# Reshaping an antibody against a Butyricicoccus DUF3783 protein

A loop glutamate, flanked by an arginine and a glutamine, was the most distinctive residue of the site examined here. It belongs to a DUF3783 domain-containing protein from Butyricicoccus, and the binder was an antibody Fv. All structures and outcomes were computed rather than measured, with each effect judged by comparing predicted interfaces.

Target sequence: MQVFLFHVPLKTEKQVAQLLRPYGISVRTISREQYTVPLGVLLGLRKAGRMLPSLGLEFAEPMLLMHGLPDDMVDAVLAQLKAAKISIDLKAITTPTNLEWNAMQMYAELRREREKFFANRK

Starting antibody: VH: DVKLVESGGGLVKLGGSLKLSCAASGFTFSKYMMSWVRQTPEKRLELVAVITSELGLTYYPDTVKGRFTISRDNAQNTLYLQMSSLKSEDTALYYCARSLRDYGLYFAYWGQGTTLTVSS VL: DVVMTQTPLSLPVSLGDQASISCRSSQSYLLPGITTQLHWYLQKPGQSPKLLIYKVSNRLSGVPDRFSGSGSGTDFTLKISRVEAEDLGVYFCSQLIGQTVTFGGGTKLEIK

Structure prediction before any mutation:
């Protein structure tokens, strides 16, 4: 059971790690240098090929990914973040499909979905 | 106070090899991405190589991939570019460059450059 | 293949004129929430390039406010509201598109 953080301040990383430790959930912040590395490689599910660095591409906001959590643990993570008033809008669960993506692709997809959601509320 | 000084340029034959150095001072070298950028005789600017600070990952455009190797020595505050299989189109003024921030490719700091000439 | 095209190649001006330099890319990399990595440099004769503006419109500290950058998508502009002698030289744009940095061919700002 793992949680991965992207573009998160050190203080917030420590808060999340402390909140999730009792559930046996490990928390790791991904270096922005690896945002172009496929998620499956970052999780250790596949061997790294040649790793090309992110060349200065940055997120505008934090992102959180959940890997290997049962539904009740996903609910526990969401409840803990809400109770601690930790605002991370972009959250996803890893899937066989999105494990082939890199963090930049995941970030862009989550942003696109949110923008489509708000555009449809007109 | 940021200072970048390139050295090691010279005249080299087609297919030859040469190693450039860049001495860095005035900042915490190990925290910054570092790059080589070249300026051709036609005055075009081209990114040549990048090395990241945290993980030491490297990037090369296809024009030099497999022929050039960027490296760094954080203890000596020195950036290197090992060049091999040199071509006439590699003739240029080679700059050591650093971005404004520790991450990114918007070059606020440049050295004076060192010239590589590749002769047939 | 990404190409950055700068226009004009040469821009003769009188001191005090407004100057406008265009930078156009052959491709656009538009992802939601990804900051456009377009930058502007000035190279004076015998000198290394100097960063003026980063990420489209942010002036580097010490750059006069007569310099402004704007644009989006594939089209970007650097404006100089009142050209001074110290502004003369060659202007370059650069952009990170995909996984490469491409520079424009340069625009020479000179006295007519």
């Amino acid at each position: 059971m793992q949680v991965f953080l992207f573009h998160v301040p050190l203080k917030t990383e420590k808060q999340v790690a402390q909140l999730l430790r009792p559930y046996g959930i490990s928390v790791r912040t991904i270096s922005r240098e690896q945002y172009t590395v496929p998620l499956g490689v970052l999780l250790g599910l596949r061997k790294a090929g040649r790793m090309l660095p992110s060349l200065g591409l940055e997120f505008a906001e934090p992102m959180l990914l959940m890997h290997g959590l049962p539904d009740d643990m996903v609910d526990a993570v969401l409840a803990q973040l809400k109770a601690a008033k930790i605002s991370i809008d972009l959250k996803a669960i890893t899937t066989p499909t999105n494990l082939e993506w890199n963090a930049m692709q995941m970030y862009a997809e989550l942003r696109r979905e949110r923008e489509k959601f708000f555009a449809n509320r007109k | 106070d940021v200072k970048l000084v390139e050295s090691g340029g010279g005249l080299v034959k087609l297919g030859g090899s040469l190693k450039l150095s860049c001495a860095a001072s005035g900042f915490t070298f190990s925290k910054y991405m570092m790059s080589w950028v070249r300026q051709t005789p036609e005055k075009r600017l081209e990114l040549v190589a990048v090395i990241t600070s945290e993980l030491g990952l490297t990037y090369y455009p296809d024009t030099v991939k497999g022929r050039f190797t960027i490296s760094r020595d954080n203890a000596q505050n020195t950036l290197y570019l090992q060049m091999s299989s040199l071509k006439s189109e590699d003739t240029a003024l080679y700059y050591c460059a650093r971005s404004l921030r520790d991450y990114g490719l918007y070059f606020a700091y440049w050295g004076q450059g060192t010239t590589l000439t590749v002769s047939s | 293949d990404v190409v950055m095209t700068q226009t004009p190649l040469s821009l003769p001006v009188s001191l005090g004129d407004q100057a406008s330099i265009s930078c156009r890319s052959s491709q656009s990399y538009l992802l939601p929430g990804i900051t456009t990595q377009l930058h502007w440099y000035l190279q004076k004769p015998g000198q290394s390039p100097k960063l003026l503006i980063y990420k489209v419109s942010n002036r580097l500290s010490g750059v006069p406010d007569r310099f402004s950058g704007s644009g989006s998508g594939t089209d970007f502009t650097l404006k100089i509201s009142r050209v001074e002698a110290e502004d003369l030289g060659v202007y370059f744009c650069s952009q990170l598109i995909g996984q490469t940095v491409t520079f424009g061919g340069g625009t020479k700002l000179e006295i007519k």

Antibody residues carry the prefix H: or L: for the heavy or light chain, and unprefixed residues belong to the target. Numbering runs sequentially along each chain.

In the starting model, CDR-H2 gathered around the glutamate, E33, while CDR-H3 reached its neighbour R32. Both chains met a second loop, from L52 to E58, and CDR-L1 lay against the helix bearing M104, Y107 and A108. Each step was made from, and compared with, the best design so far, called the reference.

## Step 1: H:D102Y/L:L96P

This pair was predicted to diminish binding greatly. H:D102 in CDR-H3 had formed a salt bridge with R32, and L:L96 in CDR-L3 had rested against L55, G56 and L57. Tyrosine lacks the charge for that bridge, and proline shortens the side chain while constraining the backbone. The variant could not be placed reliably on the target, and either substitution might have been responsible.

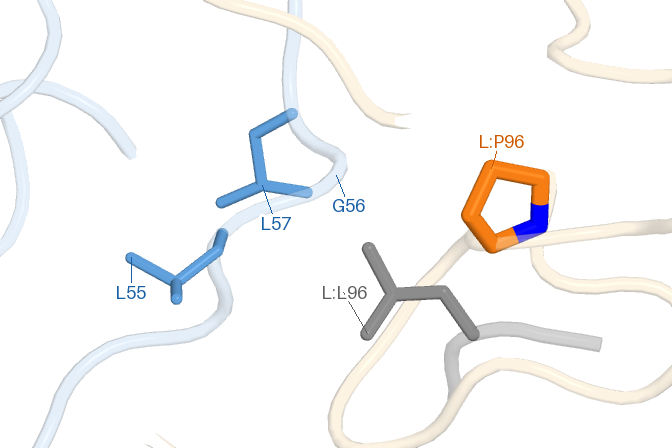
L:L96P is shown near L55, G56 and L57, with the old side chain in gray, the new one in orange and target residues in blue. In every panel, a dashed line is a polar contact in that particular model; the description keeps to bonds found in a majority of the models.

## Step 2: H:D102S

H:D102S alone gave a poorer predicted binder. The short, neutral serine only grazed R32, where aspartate had paired with its positive charge. Elsewhere, L:I34 lost contact with M104. The simplest inference was that the salt bridge contributed and that a hydroxyl could not replace it.

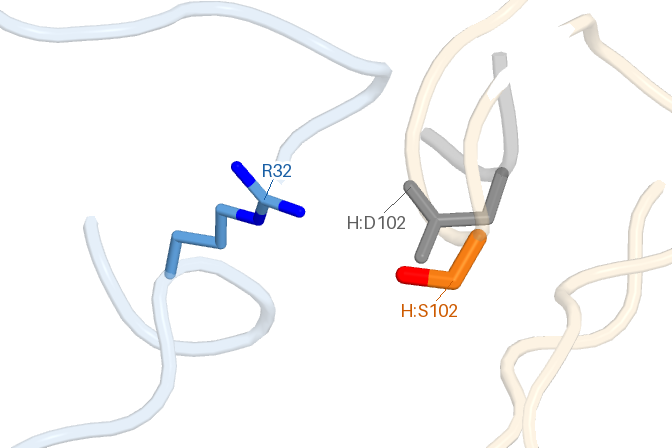
H:D102S is shown with target R32.

## Step 3: H:L55P/L:P32V

Predicted affinity decreased sharply with these substitutions. H:L55 in CDR-H2 had lain against E33 and Q34 and hydrogen-bonded to E33 through its backbone. L:P32 in CDR-L1 had touched R111 and R112. Proline has no backbone NH to donate, making H:L55P a plausible cause, but no dependable complex emerged and the valine's share remained unknown.

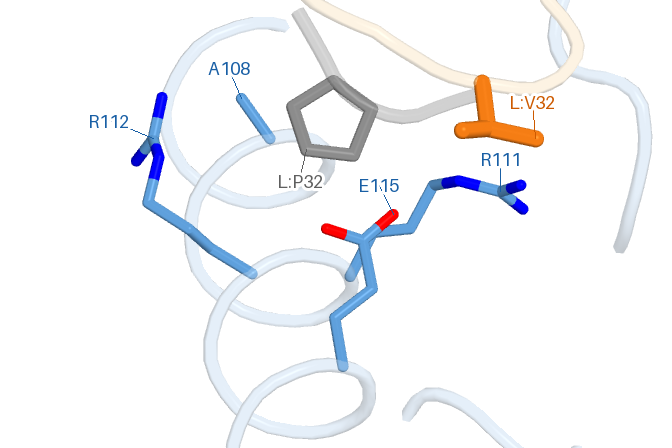
L:P32V is shown beside target A108, R111, R112 and E115.

## Step 4: H:D102Y/H:L105W

The modelled interaction became far weaker with this CDR-H3 pair. Tyrosine again removed the charge facing R32, while tryptophan put a large ring system where H:L105 had met L55. Crowding may have compounded the lost salt bridge, although the arrangement was too uncertain to show new contacts.

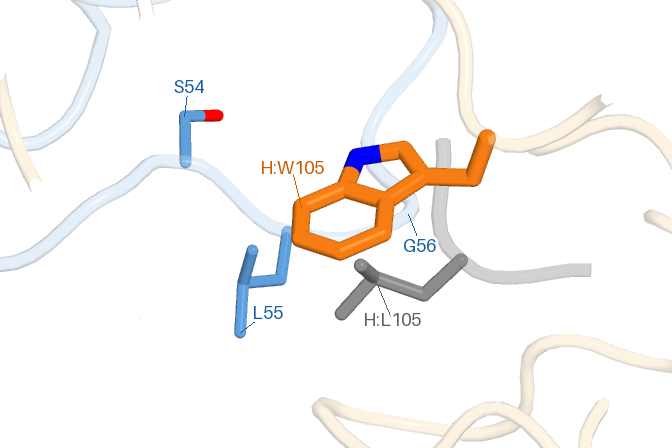
H:L105W is shown next to target S54, L55 and G56.

## Step 5: H:S53A/L:T35D

Together, these substitutions were predicted to boost binding, and the variant became the reference. H:A53 kept the hydrogen bond that serine had made to E33, since that bond came from the backbone and needed no hydroxyl. Neither threonine nor aspartate at L:35, in CDR-L1, touched the target consistently, and H:Y103 lost a hydrogen bond to the S54 backbone. The contacts did not explain the gain.

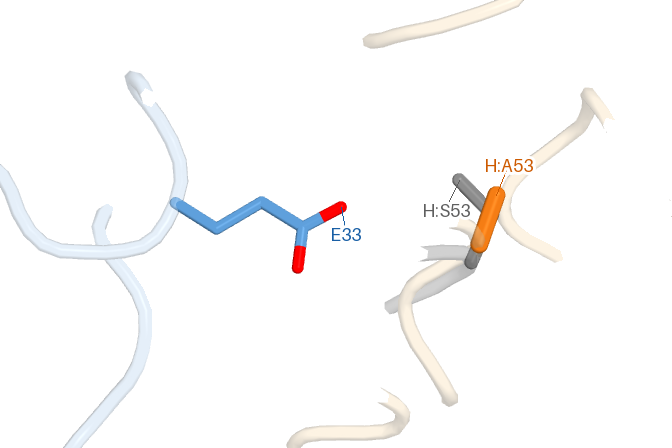
H:S53A is shown with target E33.

## Step 6: H:D102E/H:Y103S

Predicted binding was much weaker for this pair. Glutamate preserved the R32 salt bridge, so suspicion fell mainly on the serine. H:Y103 had spanned both target loops, contacting R32, E33 and G56 and hydrogen-bonding to S54 and to the backbones of R32 and G56. Serine merely brushed R32, L55 and G56.

The antibody also shifted. H:V50 and H:Y59 left L55, and H:L57 left P53, while L:I34 and L:Q37 found new contacts with L57 and L55, respectively. This suggested that the tyrosine helped position the whole interface.

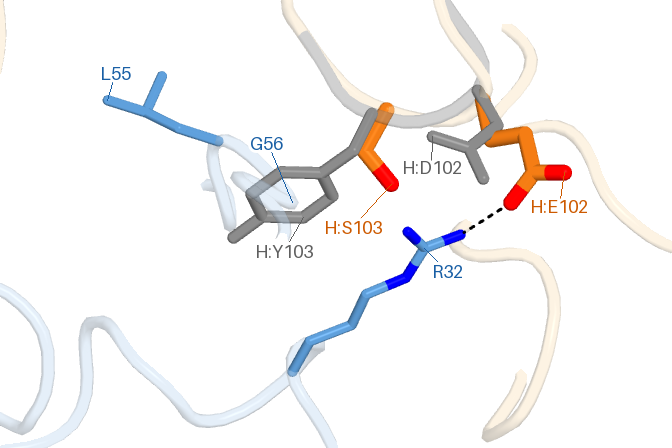
H:D102E/H:Y103S is shown near target R32, L55 and G56, with the old binder laid onto the new pose.

## Step 7: H:L105T/L:P32G

Predicted affinity increased with this pair, which was carried forward. Threonine at H:105 retained leucine's contact with L55 and added a hydrogen bond to its backbone. A small side chain with both a methyl and a hydroxyl suits a loop offering nonpolar surface beside exposed peptide groups.

L:G32 only skimmed the helix, where proline had rested on A108 and R111. Meanwhile, H:Y103 and L:Q37 gained hydrogen bonds to the backbones of L57 and G56, respectively, and L:L96 gained contact with G56. The antibody seemed to settle more closely against this loop, though neither substitution could be credited alone.

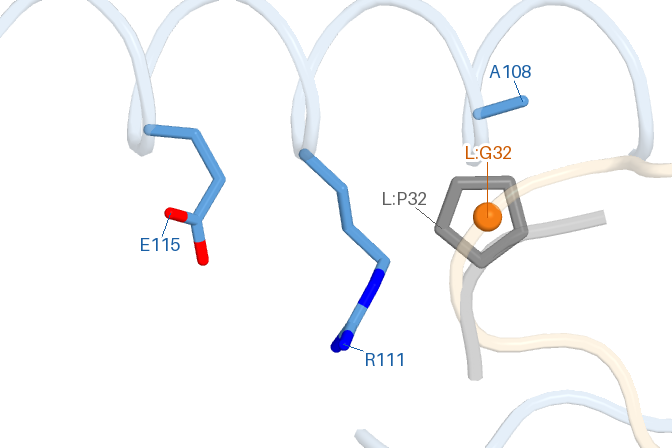
L:P32G is shown beside target A108, R111 and E115.

## Step 8: H:Y103K/L:L96T

These substitutions produced a far poorer predicted binder, with no trustworthy placement on the target. Lysine replaced the ring and hydroxyl that had linked R32 to G56 and L57, and brought a positive charge near the arginine. Threonine offered less nonpolar surface than L:L96 had presented to L55, G56 and L57. As in step 6, losing the tyrosine accompanied a large decline without being isolated as its cause.

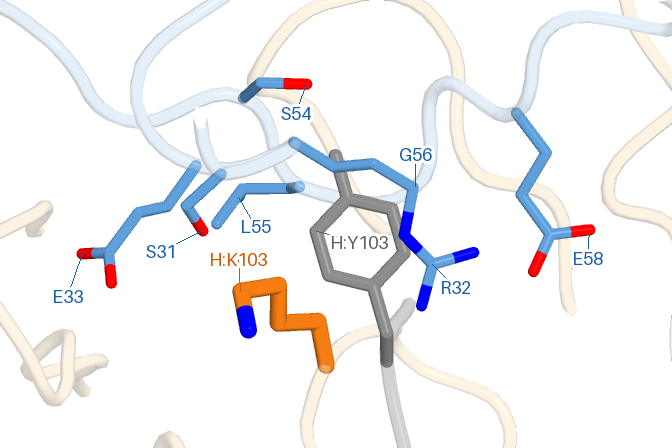
H:Y103K is shown among target S31, R32, E33, S54, L55, G56 and E58.

## Step 9: H:T58N/H:D102W

The modelled interaction got weaker with this combination. H:58 in CDR-H2 stayed at the fringe, close to M51 and P53 before and after. Tryptophan at H:102 scarcely reached R32, so the salt bridge disappeared. H:Y103 traded its bond to the L57 backbone for one to L55, and H:L55 lost contact with S31. In light of step 2, the missing charge was the likelier explanation.

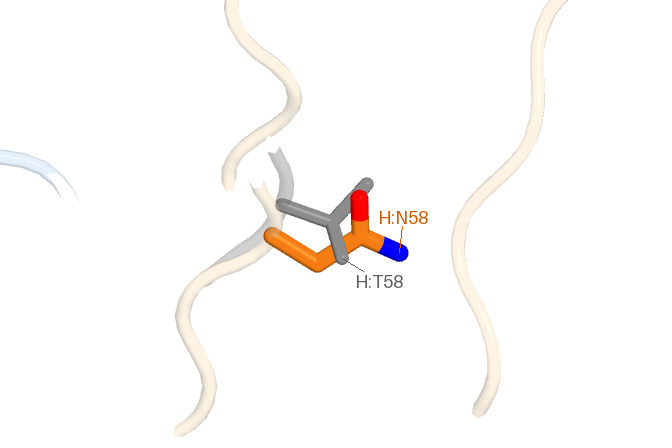
H:T58N is shown with no target residue close enough to be drawn.

## Step 10: H:L57S

This single CDR-H2 substitution was predicted to diminish binding severely. Leucine had contacted both E33 and P53, whereas serine reached only P53, and H:L55 again lost S31. The effect was large for so modest a change in contacts. The leucine's nonpolar bulk probably filled space between the two target loops and may have shielded the hydrogen bonds around E33.

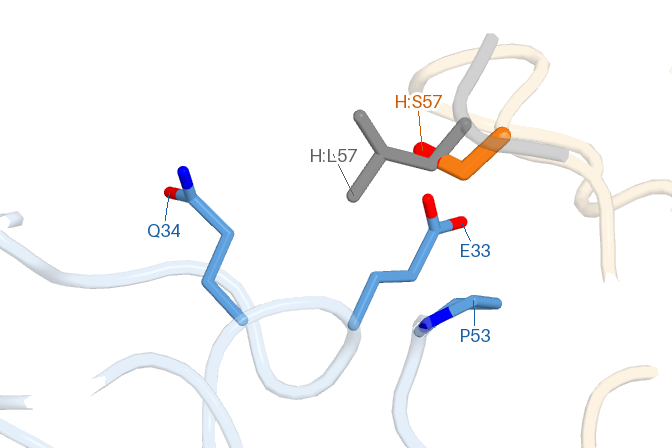
H:L57S is shown with target E33, Q34 and P53.

## Step 11: H:G104I/H:T105D

Predicted affinity fell steeply with these neighbouring CDR-H3 substitutions, and the model found no convincing complex. H:G104 had sat just within reach of L55 and G56, perhaps leaving too little room for isoleucine. Aspartate at H:105 put a charge beside nonpolar L55, where threonine had supplied contact and a backbone hydrogen bond. Either mismatch could have accounted for the decline.

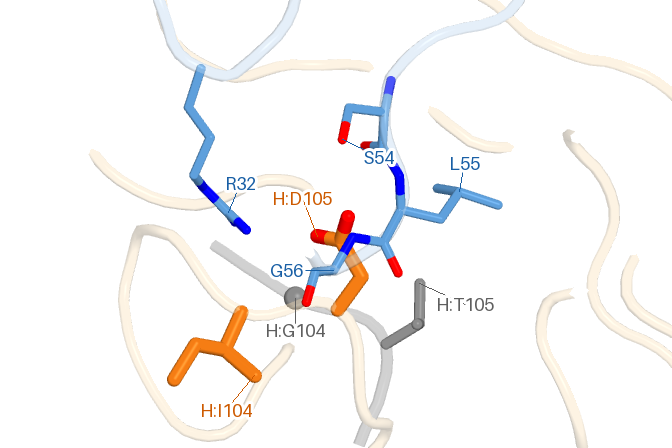
H:G104I/H:T105D is shown near target R32, S54, L55 and G56.

## Step 12: L:G98W

Predicted binding was stronger with L:G98W, which became the new reference. Glycine at this CDR-L3 position had made only glancing contact with L57. Tryptophan extended to the helix and lay against M104 and Q105, a natural fit for a broad aromatic surface. L:I34 also gained contact with F59, and L:Q99 gained a hydrogen bond to the L52 backbone. The gain belonged to this substitution alone, probably because it filled unused space.

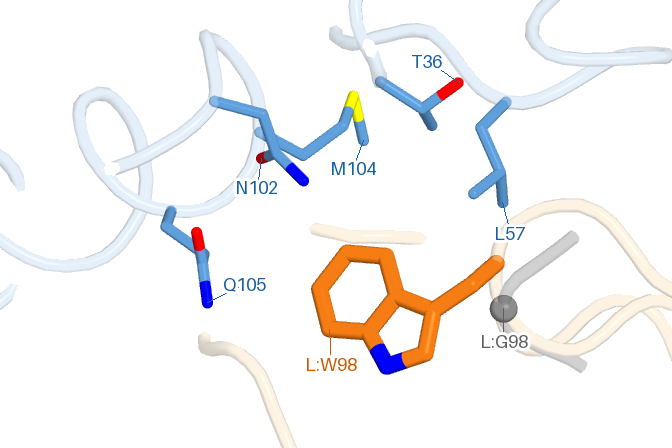
L:G98W is shown among target T36, L57, N102, M104 and Q105.

## Step 13: H:E54S

H:E54S left predicted affinity essentially unchanged, and the reference was kept. The CDR-H2 glutamate had hydrogen-bonded to S31 but also sat close to the like charge of E33. Serine removed both features while preserving the backbone hydrogen bond to E33. The lost bond and the relieved repulsion may have cancelled out.

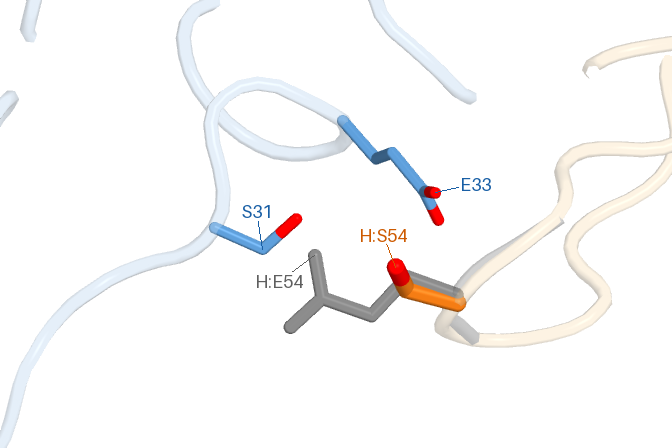
H:E54S is shown with target S31 and E33.

## Step 14: H:L57Y/L:L96I

This pair made a poorer predicted binder. In the current reference, H:L57 touched only P53. Tyrosine kept that contact, added M51 and Q34, and hydrogen-bonded to Q34. Isoleucine at L:96, however, retained only L57, giving up leucine's contacts with L55 and G56. Its different branching may have cost more than the tyrosine offered, though the tyrosine could itself have been unfavorable.

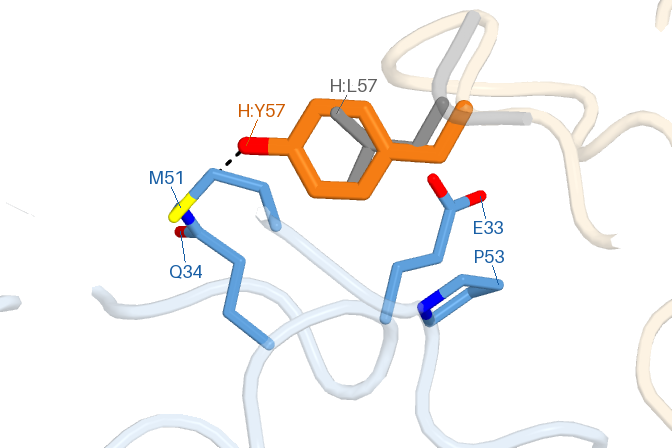
H:L57Y is shown with target E33, Q34, M51 and P53.

## The resulting design

The best design came from step 12 and combined H:S53A/H:L105T/L:P32G/L:T35D/L:G98W. Its predicted binding was far stronger than that of the starting antibody, and its interface was modelled with confidence.

Final antibody: VH: DVKLVESGGGLVKLGGSLKLSCAASGFTFSKYMMSWVRQTPEKRLELVAVITAELGLTYYPDTVKGRFTISRDNAQNTLYLQMSSLKSEDTALYYCARSLRDYGTYFAYWGQGTTLTVSS VL: DVVMTQTPLSLPVSLGDQASISCRSSQSYLLGGIDTQLHWYLQKPGQSPKLLIYKVSNRLSGVPDRFSGSGSGTDFTLKISRVEAEDLGVYFCSQLIWQTVTFGGGTKLEIK

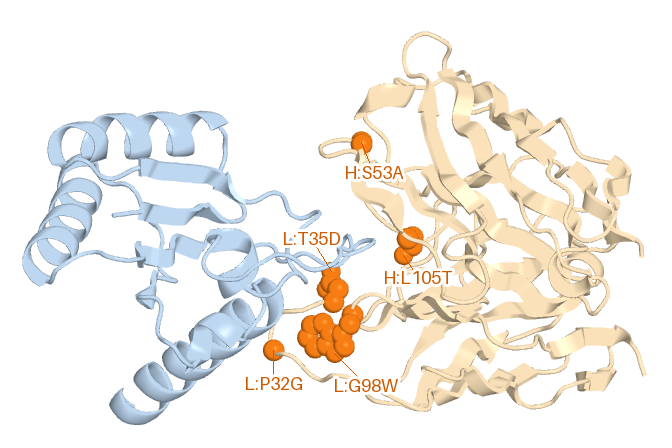
The whole final complex is shown with the target in pale blue, the binder in pale orange and side chains that differ from the start as orange spheres.

## What the predictions favored

Around R32 and E33, the predictions favored a negative charge at H:102, leucine's bulk at H:57, and a CDR-H2 backbone able to hydrogen-bond to E33. The side chain at H:54 was more negotiable. Designs that kept tyrosine at H:103, bridging to the second loop, fared best. Along L55 to L57, the preferred combination was glycine at H:104, threonine at H:105 and leucine at L:96. Toward M104 and Q105, a large aromatic side chain at L:98 was favored.

The clearest changes to avoid were serine at H:57 and loss of the charge at H:102. Evidence from paired substitutions also argued, less directly, against proline at H:55, replacing H:Y103 or L:L96, and adding bulk or charge at H:104 and H:105.